# Nanobody mutations against a VapC family toxin

The target was a type II toxin-antitoxin system VapC family toxin from Verrucomicrobiae, or possibly one domain of it.

Target sequence: MKVLVDSHIAVWWLDDPSRLSQRAREVIADPANEVFLSAATVWELGLKIAKGKLLMPVDFTDVLREDGFSDLPITVDHANASIHLPRHHGDPFDRLLIAQAIVDDLVLITRDAAMFEYELALLKG

Starting nanobody, numbered sequentially along the chain: EVQLVESGGGLVQAGGSLRLSCVASGITVEDYGLAWYRQPPGNERDWVATIVDDDLRYADSVKGRFTVSRDNAKNTLYLQMNSLEPEDTATYYCWDHENKIWGQGTLVTVSS

The predicted pose of the binder on its target:
Amino acid sequence: MKVLVDSHIAVWWLDDPSRLSQRAREVIADPANEVFLSAATVWELGLKIAKGKLLMPVDFTDVLREDGFSDLPITVDHANASIHLPRHHGDPFDRLLIAQAIVDDLVLITRDAAMFEYELALLKG
Amino acid sequence: EVQLVESGGGLVQAGGSLRLSCVASGITVEDYGLAWYRQPPGNERDWVATIVDDDLRYADSVKGRFTVSRDNAKNTLYLQMNSLEPEDTATYYCWDHENKIWGQGTLVTVSS
Repeated sequence: MKVLVDSHIAVWWLDDPSRLSQRAREVIADPANEVFLSAATVWELGLKIAKGKLLMPVDFTDVLREDGFSDLPITVDHANASIHLPRHHGDPFDRLLIAQAIVDDLVLITRDAAMFEYELALLKG
Repeated sequence: EVQLVESGGGLVQAGGSLRLSCVASGITVEDYGLAWYRQPPGNERDWVATIVDDDLRYADSVKGRFTVSRDNAKNTLYLQMNSLEPEDTATYYCWDHENKIWGQGTLVTVSS
């Protein structure tokens, strides 16, 4: 399956995978799956590190790539889709992830209940 | 195989109540993100309610009237619908976000 992780899922995978659901750990760890990391997530986490709100190495993207994560760039189609989402969620980073998952037909791994208000493929992280 | 089976629909007068059930097999209602949707006649499916762990969310049109809950021992999701209005007339579906599976639906008709 093709999956997209949100920022909390990515942080937990790096810091403490036991905080993830068993299902999420199994899916991320399975080499048969494609696990994507969005540019939106890299930007969001990078801003938190720069503000001192998240303690992580600045090379966290390279660590995730070494774990087998694939880059997911933000496209114009992703940006346009995010603008037209119903207003269940206000966070621009999370709206981009929802839009990317819909446009690219990815299963978004998340524990944020607000994302479950949208009709898309979700896996409880 | 994942299956979702809705029941409890029927004809009810405005102001009445119904409780819908969604019995799951192949997944556990505790561990999965499940949702209720409804499709009014001739219209698109609309989100109604979601339960993720202890976080309950509702569409504005049903807040205060509908309650989503689950019984883990029976592997069943419930939708308690109170103060029903004719606008609540629809086929109600249970949805599994991970497997992208709908139940067969249960029809609710609210007469004035």

All structures and binding effects described here were predicted by computation, and none was measured.

## Mutant 1

Changing the nanobody's aspartate 31 to tryptophan, glycine 33 to isoleucine and valine 52 to glutamine gave a large predicted loss against the starting design. In CDR1, Asp31 had grazed target Lys124, and Gly33 target Phe116. Val52 in CDR2 had rested against target Ala113, Phe116 and Lys124. The mutant could not be placed reliably, so crowding or the loss of a small nonpolar contact remained only possible explanations.

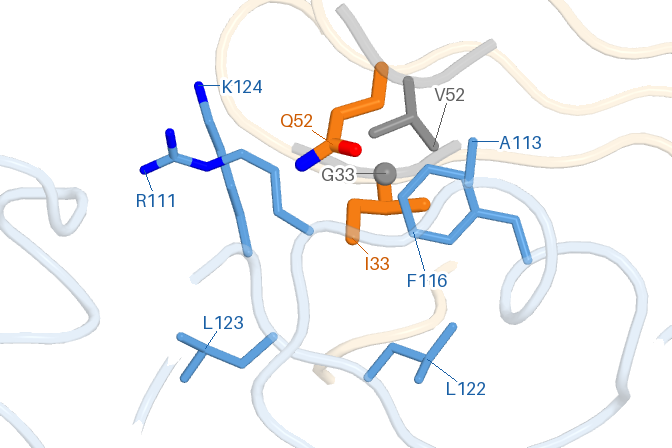
Valine 52 to glutamine and glycine 33 to isoleucine near target Ala113, Phe116 and Lys124, with old side chains gray, new ones orange and target residues blue. Throughout, dashed lines are the polar contacts of just the one model drawn; the text goes by what most predictions agree on, which may be fewer bonds.

## Mutant 2

With aspartate 31 changed to serine, tyrosine 32 to glutamate and glutamate 98 to valine, computed binding went down sharply. Tyr32 had only brushed target Arg23. Glu98 in CDR3 had done more, forming a salt bridge with Arg23, lying against target Leu123 and hydrogen bonding backbone to backbone with target Leu122. Valine could not keep the salt bridge, a plausible cost, but the binding mode was unresolved.

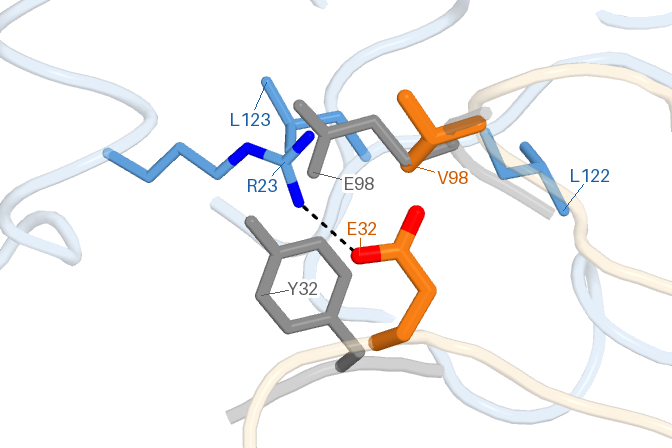
Glutamate 98 to valine and tyrosine 32 to glutamate, with target Arg23, Leu122 and Leu123.

## Mutant 3

Glutamate 98 to threonine, alone, was predicted to destabilize the complex greatly. No dependable arrangement emerged. Short, branched and uncharged, threonine probably could replace neither glutamate's pairing with target Arg23 nor its contact with Leu123.

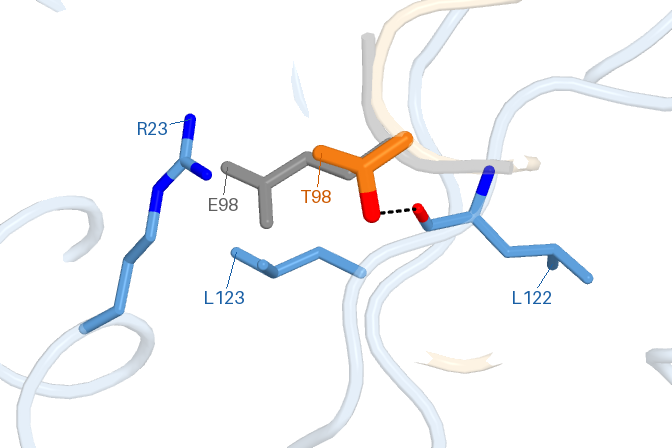
Glutamate 98 to threonine beside target Arg23, Leu122 and Leu123.

## Mutant 4

Glutamate 98 to tryptophan came out behind in the prediction, though less severely than threonine. Its placement was also uncertain. The large ring system gave up the charge pairing with target Arg23, and evidently bulk alone did not compensate.

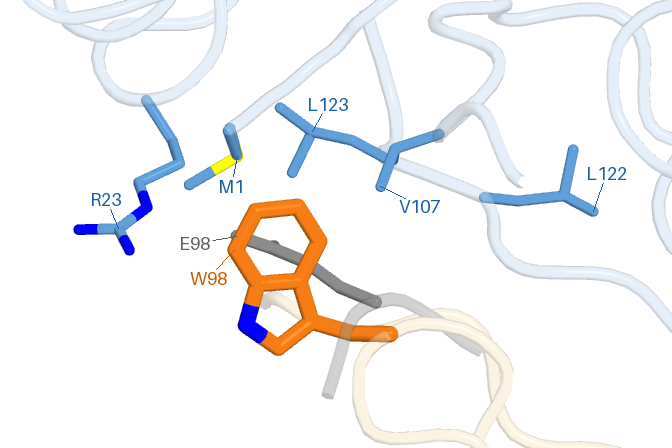
Glutamate 98 to tryptophan among target Met1, Arg23, Val107, Leu122 and Leu123.

## Mutant 5

Predicted affinity was lower with histidine 97 changed to phenylalanine in CDR3. His97 had hydrogen bonded to the backbone of target Phe116 and Leu120. Phenylalanine lost those bonds while keeping the packing against Phe116 and Leu122 and the backbone bond to Leu122. The nanobody's Val52 also lost touch with target Ala113. The larger ring may have fitted poorly, with no polar group to offset that cost.

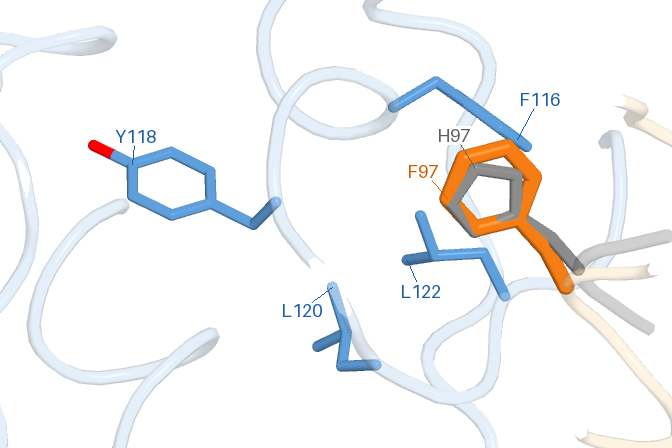
Histidine 97 to phenylalanine, with target Phe116, Tyr118, Leu120 and Leu122.

## Mutant 6

Glutamate 30 to aspartate, aspartate 31 to threonine and aspartate 55 to threonine together produced a predicted loss. Glu30 in CDR1 had used its backbone to hydrogen bond with target Lys124, and Asp55 in CDR2 had leaned on target Ala113. The new geometry was uncertain, and these modest contacts did not explain the result.

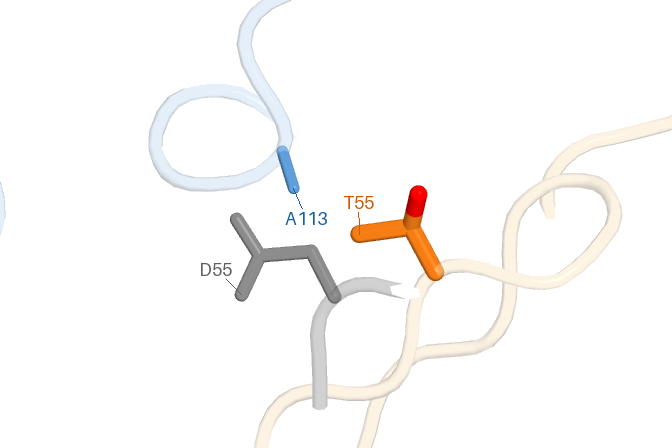
Aspartate 55 to threonine next to target Ala113.

## Mutant 7

The combination of aspartate 31 to lysine, valine 52 to arginine and arginine 57 to leucine fell far behind in the prediction. Arg57 in CDR2 had lain along target Ala113, Ala114 and Glu117, forming a salt bridge with the glutamate. Leucine could not make that bridge, and the new positive charges at 31 and 52 may have repelled target Lys124. No trustworthy structure was available to test either idea.

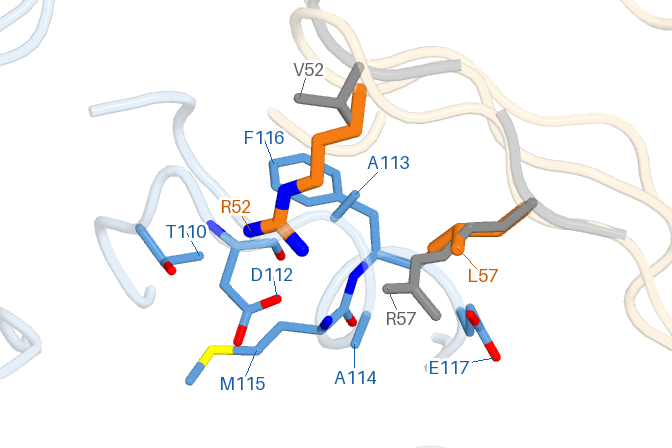
Valine 52 to arginine and arginine 57 to leucine, laid onto the earlier design's pose near target Ala113, Ala114, Phe116 and Glu117.

## Mutant 8

Computed binding dropped steeply with glycine 33 changed to isoleucine, threonine 50 to tyrosine and arginine 57 to histidine. Thr50 in CDR2 had touched target Phe116 and hydrogen bonded to its backbone. The mutant found no convincing position. Tyrosine and isoleucine may have crowded Phe116, while the shorter, mostly neutral histidine was a poor substitute for arginine opposite target Glu117.

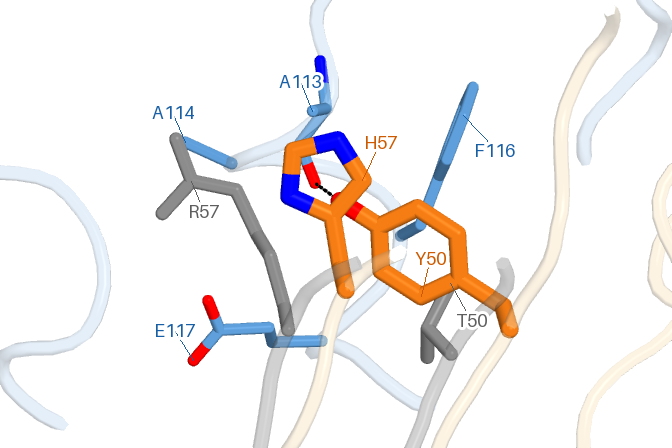
Threonine 50 to tyrosine and arginine 57 to histidine, with target Ala113, Ala114, Phe116 and Glu117.

## Mutant 9

Histidine 97 to proline was predicted to stabilize the complex, and this mutant replaced the starting design as the running best. Proline gave up the hydrogen bonds to target Phe116 and Leu120 but kept the packing against Phe116 and Leu122 and the backbone bond to Leu122. Elsewhere, Val52 reached target Arg111, and Lys100 left target Ala121.

Phenylalanine had lost the same hydrogen bonds, so they were evidently dispensable given a suitable shape. Proline's compact ring may have fitted better and stiffened CDR3 against the target strand.

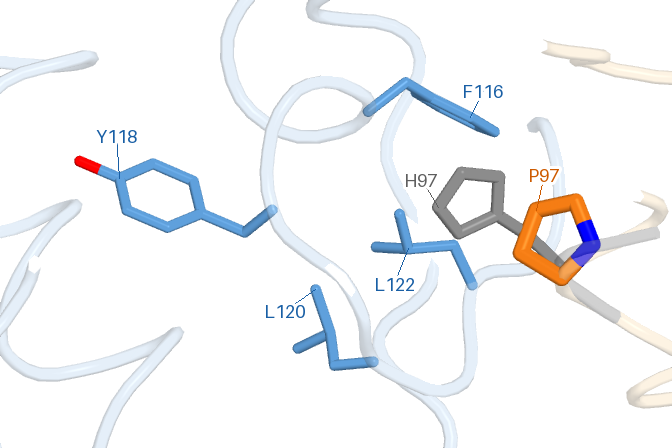
Histidine 97 to proline, with target Phe116, Tyr118, Leu120 and Leu122.

## Mutant 10

Glycine 33 to proline, aspartate 55 to glutamate and proline 97 to tyrosine lowered predicted affinity relative to the running best. Pro33 settled against target Phe116, and Tyr97 hydrogen bonded to that residue's backbone. However, Glu55 only skimmed target Ala113, Val52 lost target Arg111 and Ala113, and Glu30 lost its bond to target Lys124. As with phenylalanine, a large ring at 97 may have shifted the neighboring loops, although that mutation was not isolated here.

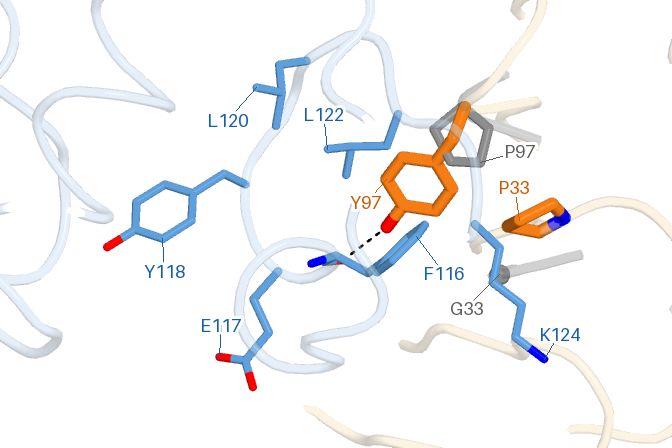
Proline 97 to tyrosine and glycine 33 to proline around target Phe116, Leu122 and Lys124.

## Mutant 11

A large predicted loss followed glycine 33 to serine, threonine 50 to alanine and valine 52 to serine. All three positions had bordered target Phe116. The complex was poorly defined, but shrinking 50 and 52 plausibly stripped nonpolar cover from that aromatic ring.

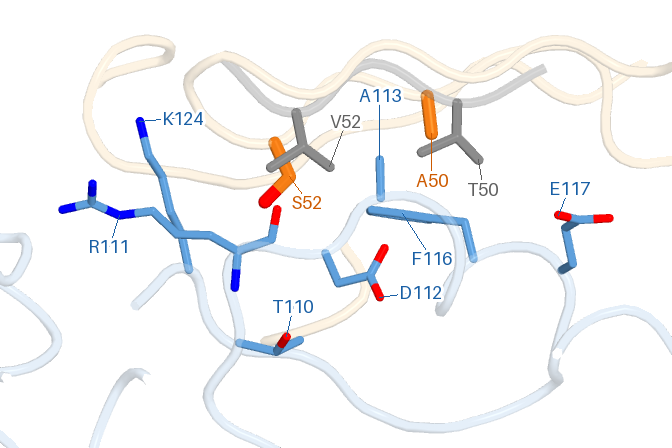
Valine 52 to serine and threonine 50 to alanine near target Arg111, Ala113, Phe116 and Lys124.

## Mutant 12

Glycine 33 to asparagine, arginine 57 to lysine and glutamate 98 to valine were together predicted to destabilize the complex severely. No reliable docking resulted. Lysine kept a positive charge for target Glu117, though without arginine's broad, flat end. Because valine also removed the bridge to target Arg23, and asparagine added a polar group near target Phe116, lysine's own effect stayed unknown.

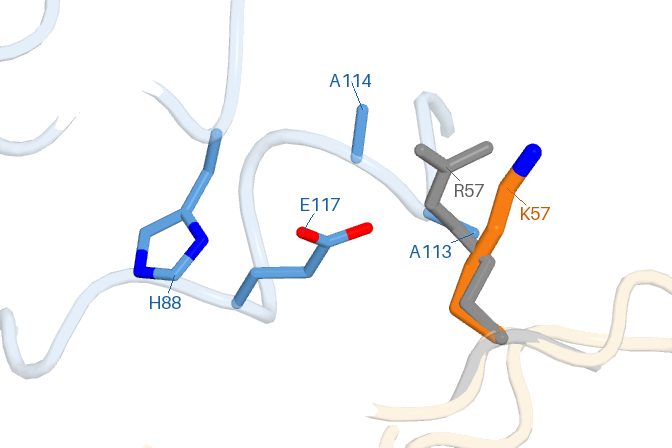
Arginine 57 to lysine, laid onto the earlier design's pose beside target Ala113, Ala114 and Glu117.

## Mutant 13

Computed binding went up with valine 29 changed to isoleucine, glycine 33 to proline and lysine 100 to arginine, and all three joined Pro97 in the running best. Position 29 made no lasting target contact before or after. Pro33 pressed against target Phe116 and Lys124, which glycine had only grazed. In CDR3, Arg100 kept lysine's salt bridge with target Asp105 and added contact with Ala121.

Framework Tyr37 gained a hydrogen bond to the backbone of target Tyr118, while Glu30 and Val52 let go of Lys124, and Val52 of Arg111. Better filling beside Phe116 may have helped, but Pro33 had also appeared in mutant 10 and could not take sole credit.

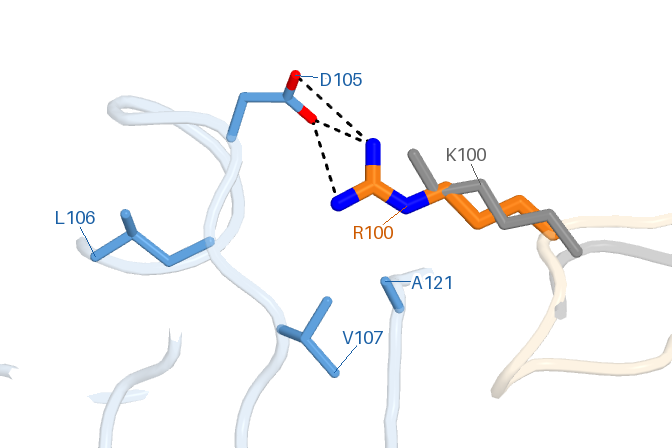
Lysine 100 to arginine, with target Asp105, Val107 and Ala121.

## Mutant 14

Aspartate 55 to glutamate, arginine 57 to isoleucine and glutamate 98 to glutamine left predicted affinity much lower. Glu55 and Ile57 both touched target Ala113, but isoleucine lost target Ala114 and Glu117. Gln98 stayed against target Leu123 and bonded to the backbone of Lys124, giving up Arg23 and the backbone bond to Leu122. Losing the salt bridges at both 57 and 98, with little in return, was the likely cause.

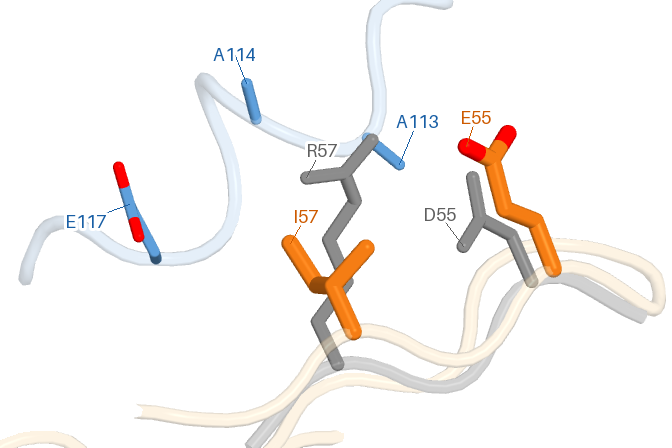
Arginine 57 to isoleucine and aspartate 55 to glutamate beside target Ala113, Ala114 and Glu117.

## Mutant 15

With aspartate 31 changed to glutamate, proline 33 to isoleucine and valine 52 to threonine, the design came out far behind in the prediction. Asp31 had by then acquired a backbone hydrogen bond to target Lys124, which Glu31 lacked. Ile33 reached further, adding target Leu122 and Leu123, while Thr52 kept target Phe116 but lost Ala113.

Elsewhere, Tyr37 and Thr50 lost their hydrogen bonds to the backbone of target Glu119 and Phe116, respectively, and Trp47 left target His88. Isoleucine may have wedged the surfaces apart, gaining local contact at the expense of the wider interface.

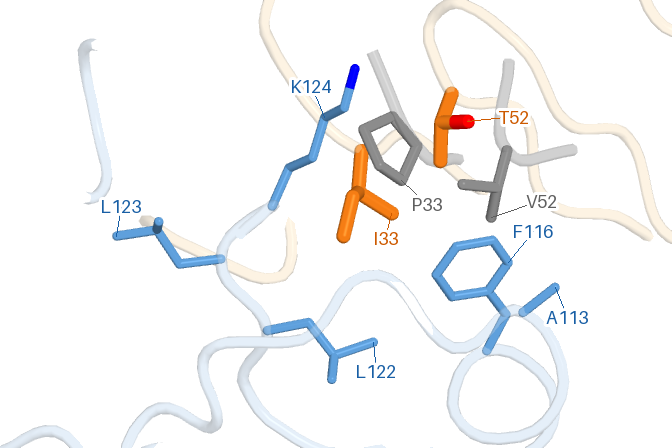
Proline 33 to isoleucine and valine 52 to threonine among target Ala113, Phe116, Leu122, Leu123 and Lys124.

## Mutant 16

Threonine 50 to valine, glutamate 98 to tyrosine and arginine 100 to glutamine brought a predicted gain and were carried into the running best. Val50 stayed against target Phe116 without threonine's hydrogen bond. Tyr98 traded the salt bridge for broad packing across target Met1, Arg23, Val107, Leu122 and Leu123, keeping the backbone bond to Leu122. Gln100 retained target Ala121 but lost the bridge to Asp105. Val52 regained target Lys124, and Tyr37 lost its bond to target Tyr118.

Added nonpolar contact apparently outweighed the lost polar interactions, though no mutation was isolated. Given tryptophan's earlier result, ring shape or the accompanying mutations probably mattered.

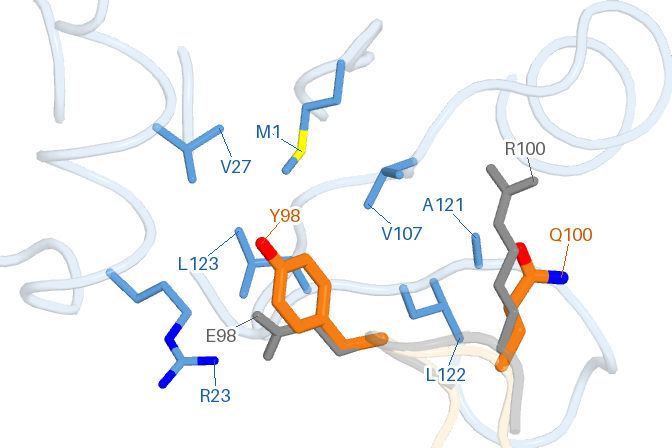
Glutamate 98 to tyrosine and arginine 100 to glutamine, with target Met1, Arg23, Val107, Ala121, Leu122 and Leu123.

## Mutant 17

Valine 52 to tryptophan, aspartate 55 to serine and tyrosine 98 to phenylalanine sent computed binding far down, and the mutant's placement was unreliable. Tryptophan may have overfilled valine's space among target Ala113, Phe116 and Lys124. Phe98 differed from tyrosine only by a missing hydroxyl, whose importance could not be judged alongside the other mutations.

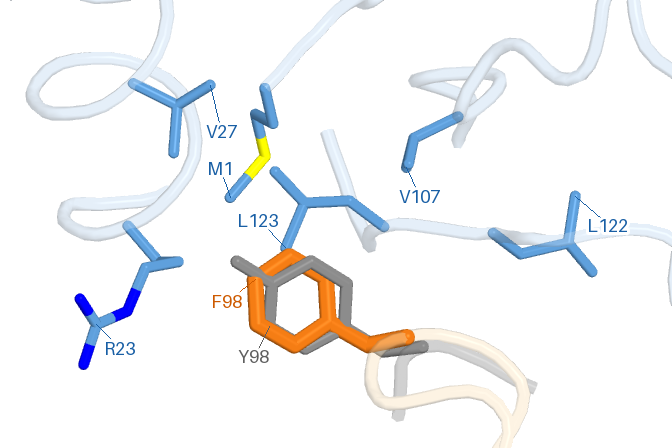
Tyrosine 98 to phenylalanine among target Met1, Arg23, Val107, Leu122 and Leu123.

## Mutant 18

Aspartate 31 to alanine, valine 50 to aspartate and aspartate 53 to glycine gave a large predicted loss. Asp53 in CDR2 had formed a salt bridge with target Lys124, which glycine could not maintain. Asp50 would have put a charge against target Phe116, close to acidic Glu117. Both were plausible costs, but no credible structure distinguished them.

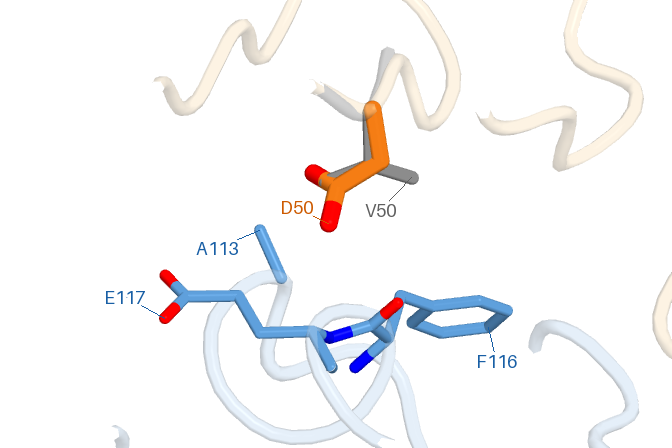
Valine 50 to aspartate, laid onto the earlier design's pose near target Ala113, Phe116 and Glu117.

## What the target wants from a binder

The best design overall was mutant 16, which carried Ile29, Pro33, Val50, Pro97, Tyr98 and Gln100. It came out far ahead of the start in the prediction, with a confidently modelled interface.

Final nanobody: EVQLVESGGGLVQAGGSLRLSCVASGITIEDYPLAWYRQPPGNERDWVAVIVDDDLRYADSVKGRFTVSRDNAKNTLYLQMNSLEPEDTATYYCWDPYNQIWGQGTLVTVSS

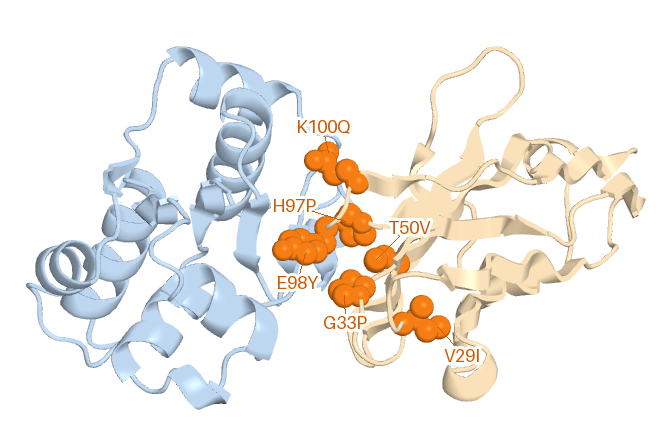
The final complex, with the target pale blue, the nanobody pale orange and the side chains that differ from the start as orange spheres.

The predictions favored compact, nonpolar side chains around target Phe116, supplied by the nanobody's Pro33, Val50, Val52 and Pro97. Only Pro97 was shown to help in isolation. Along the target strand, they favored backbone bonds from positions 97 and 98 to Leu122, with Tyr98 spread over the patch formed by target Met1, Arg23, Val107 and Leu123.

Around this core, the favored designs kept Arg57 opposite target Glu117, Asp53 opposite target Lys124, and Asp55 against target Ala113. The framework contributed too: in the final model, Tyr37, Arg45 and Trp102 met target Glu119, and Trp47 lay against target His88 and Glu117. Position 100 touched target Ala121 and did not have to be charged.

The predictions disfavored large aromatic rings at 97, and short branched side chains or tryptophan at 98. Mutants with isoleucine at 33, bulk or charge at 50, or any replacement of Val52, Asp53 or Arg57 also fell behind, although those warnings rested on combined mutations.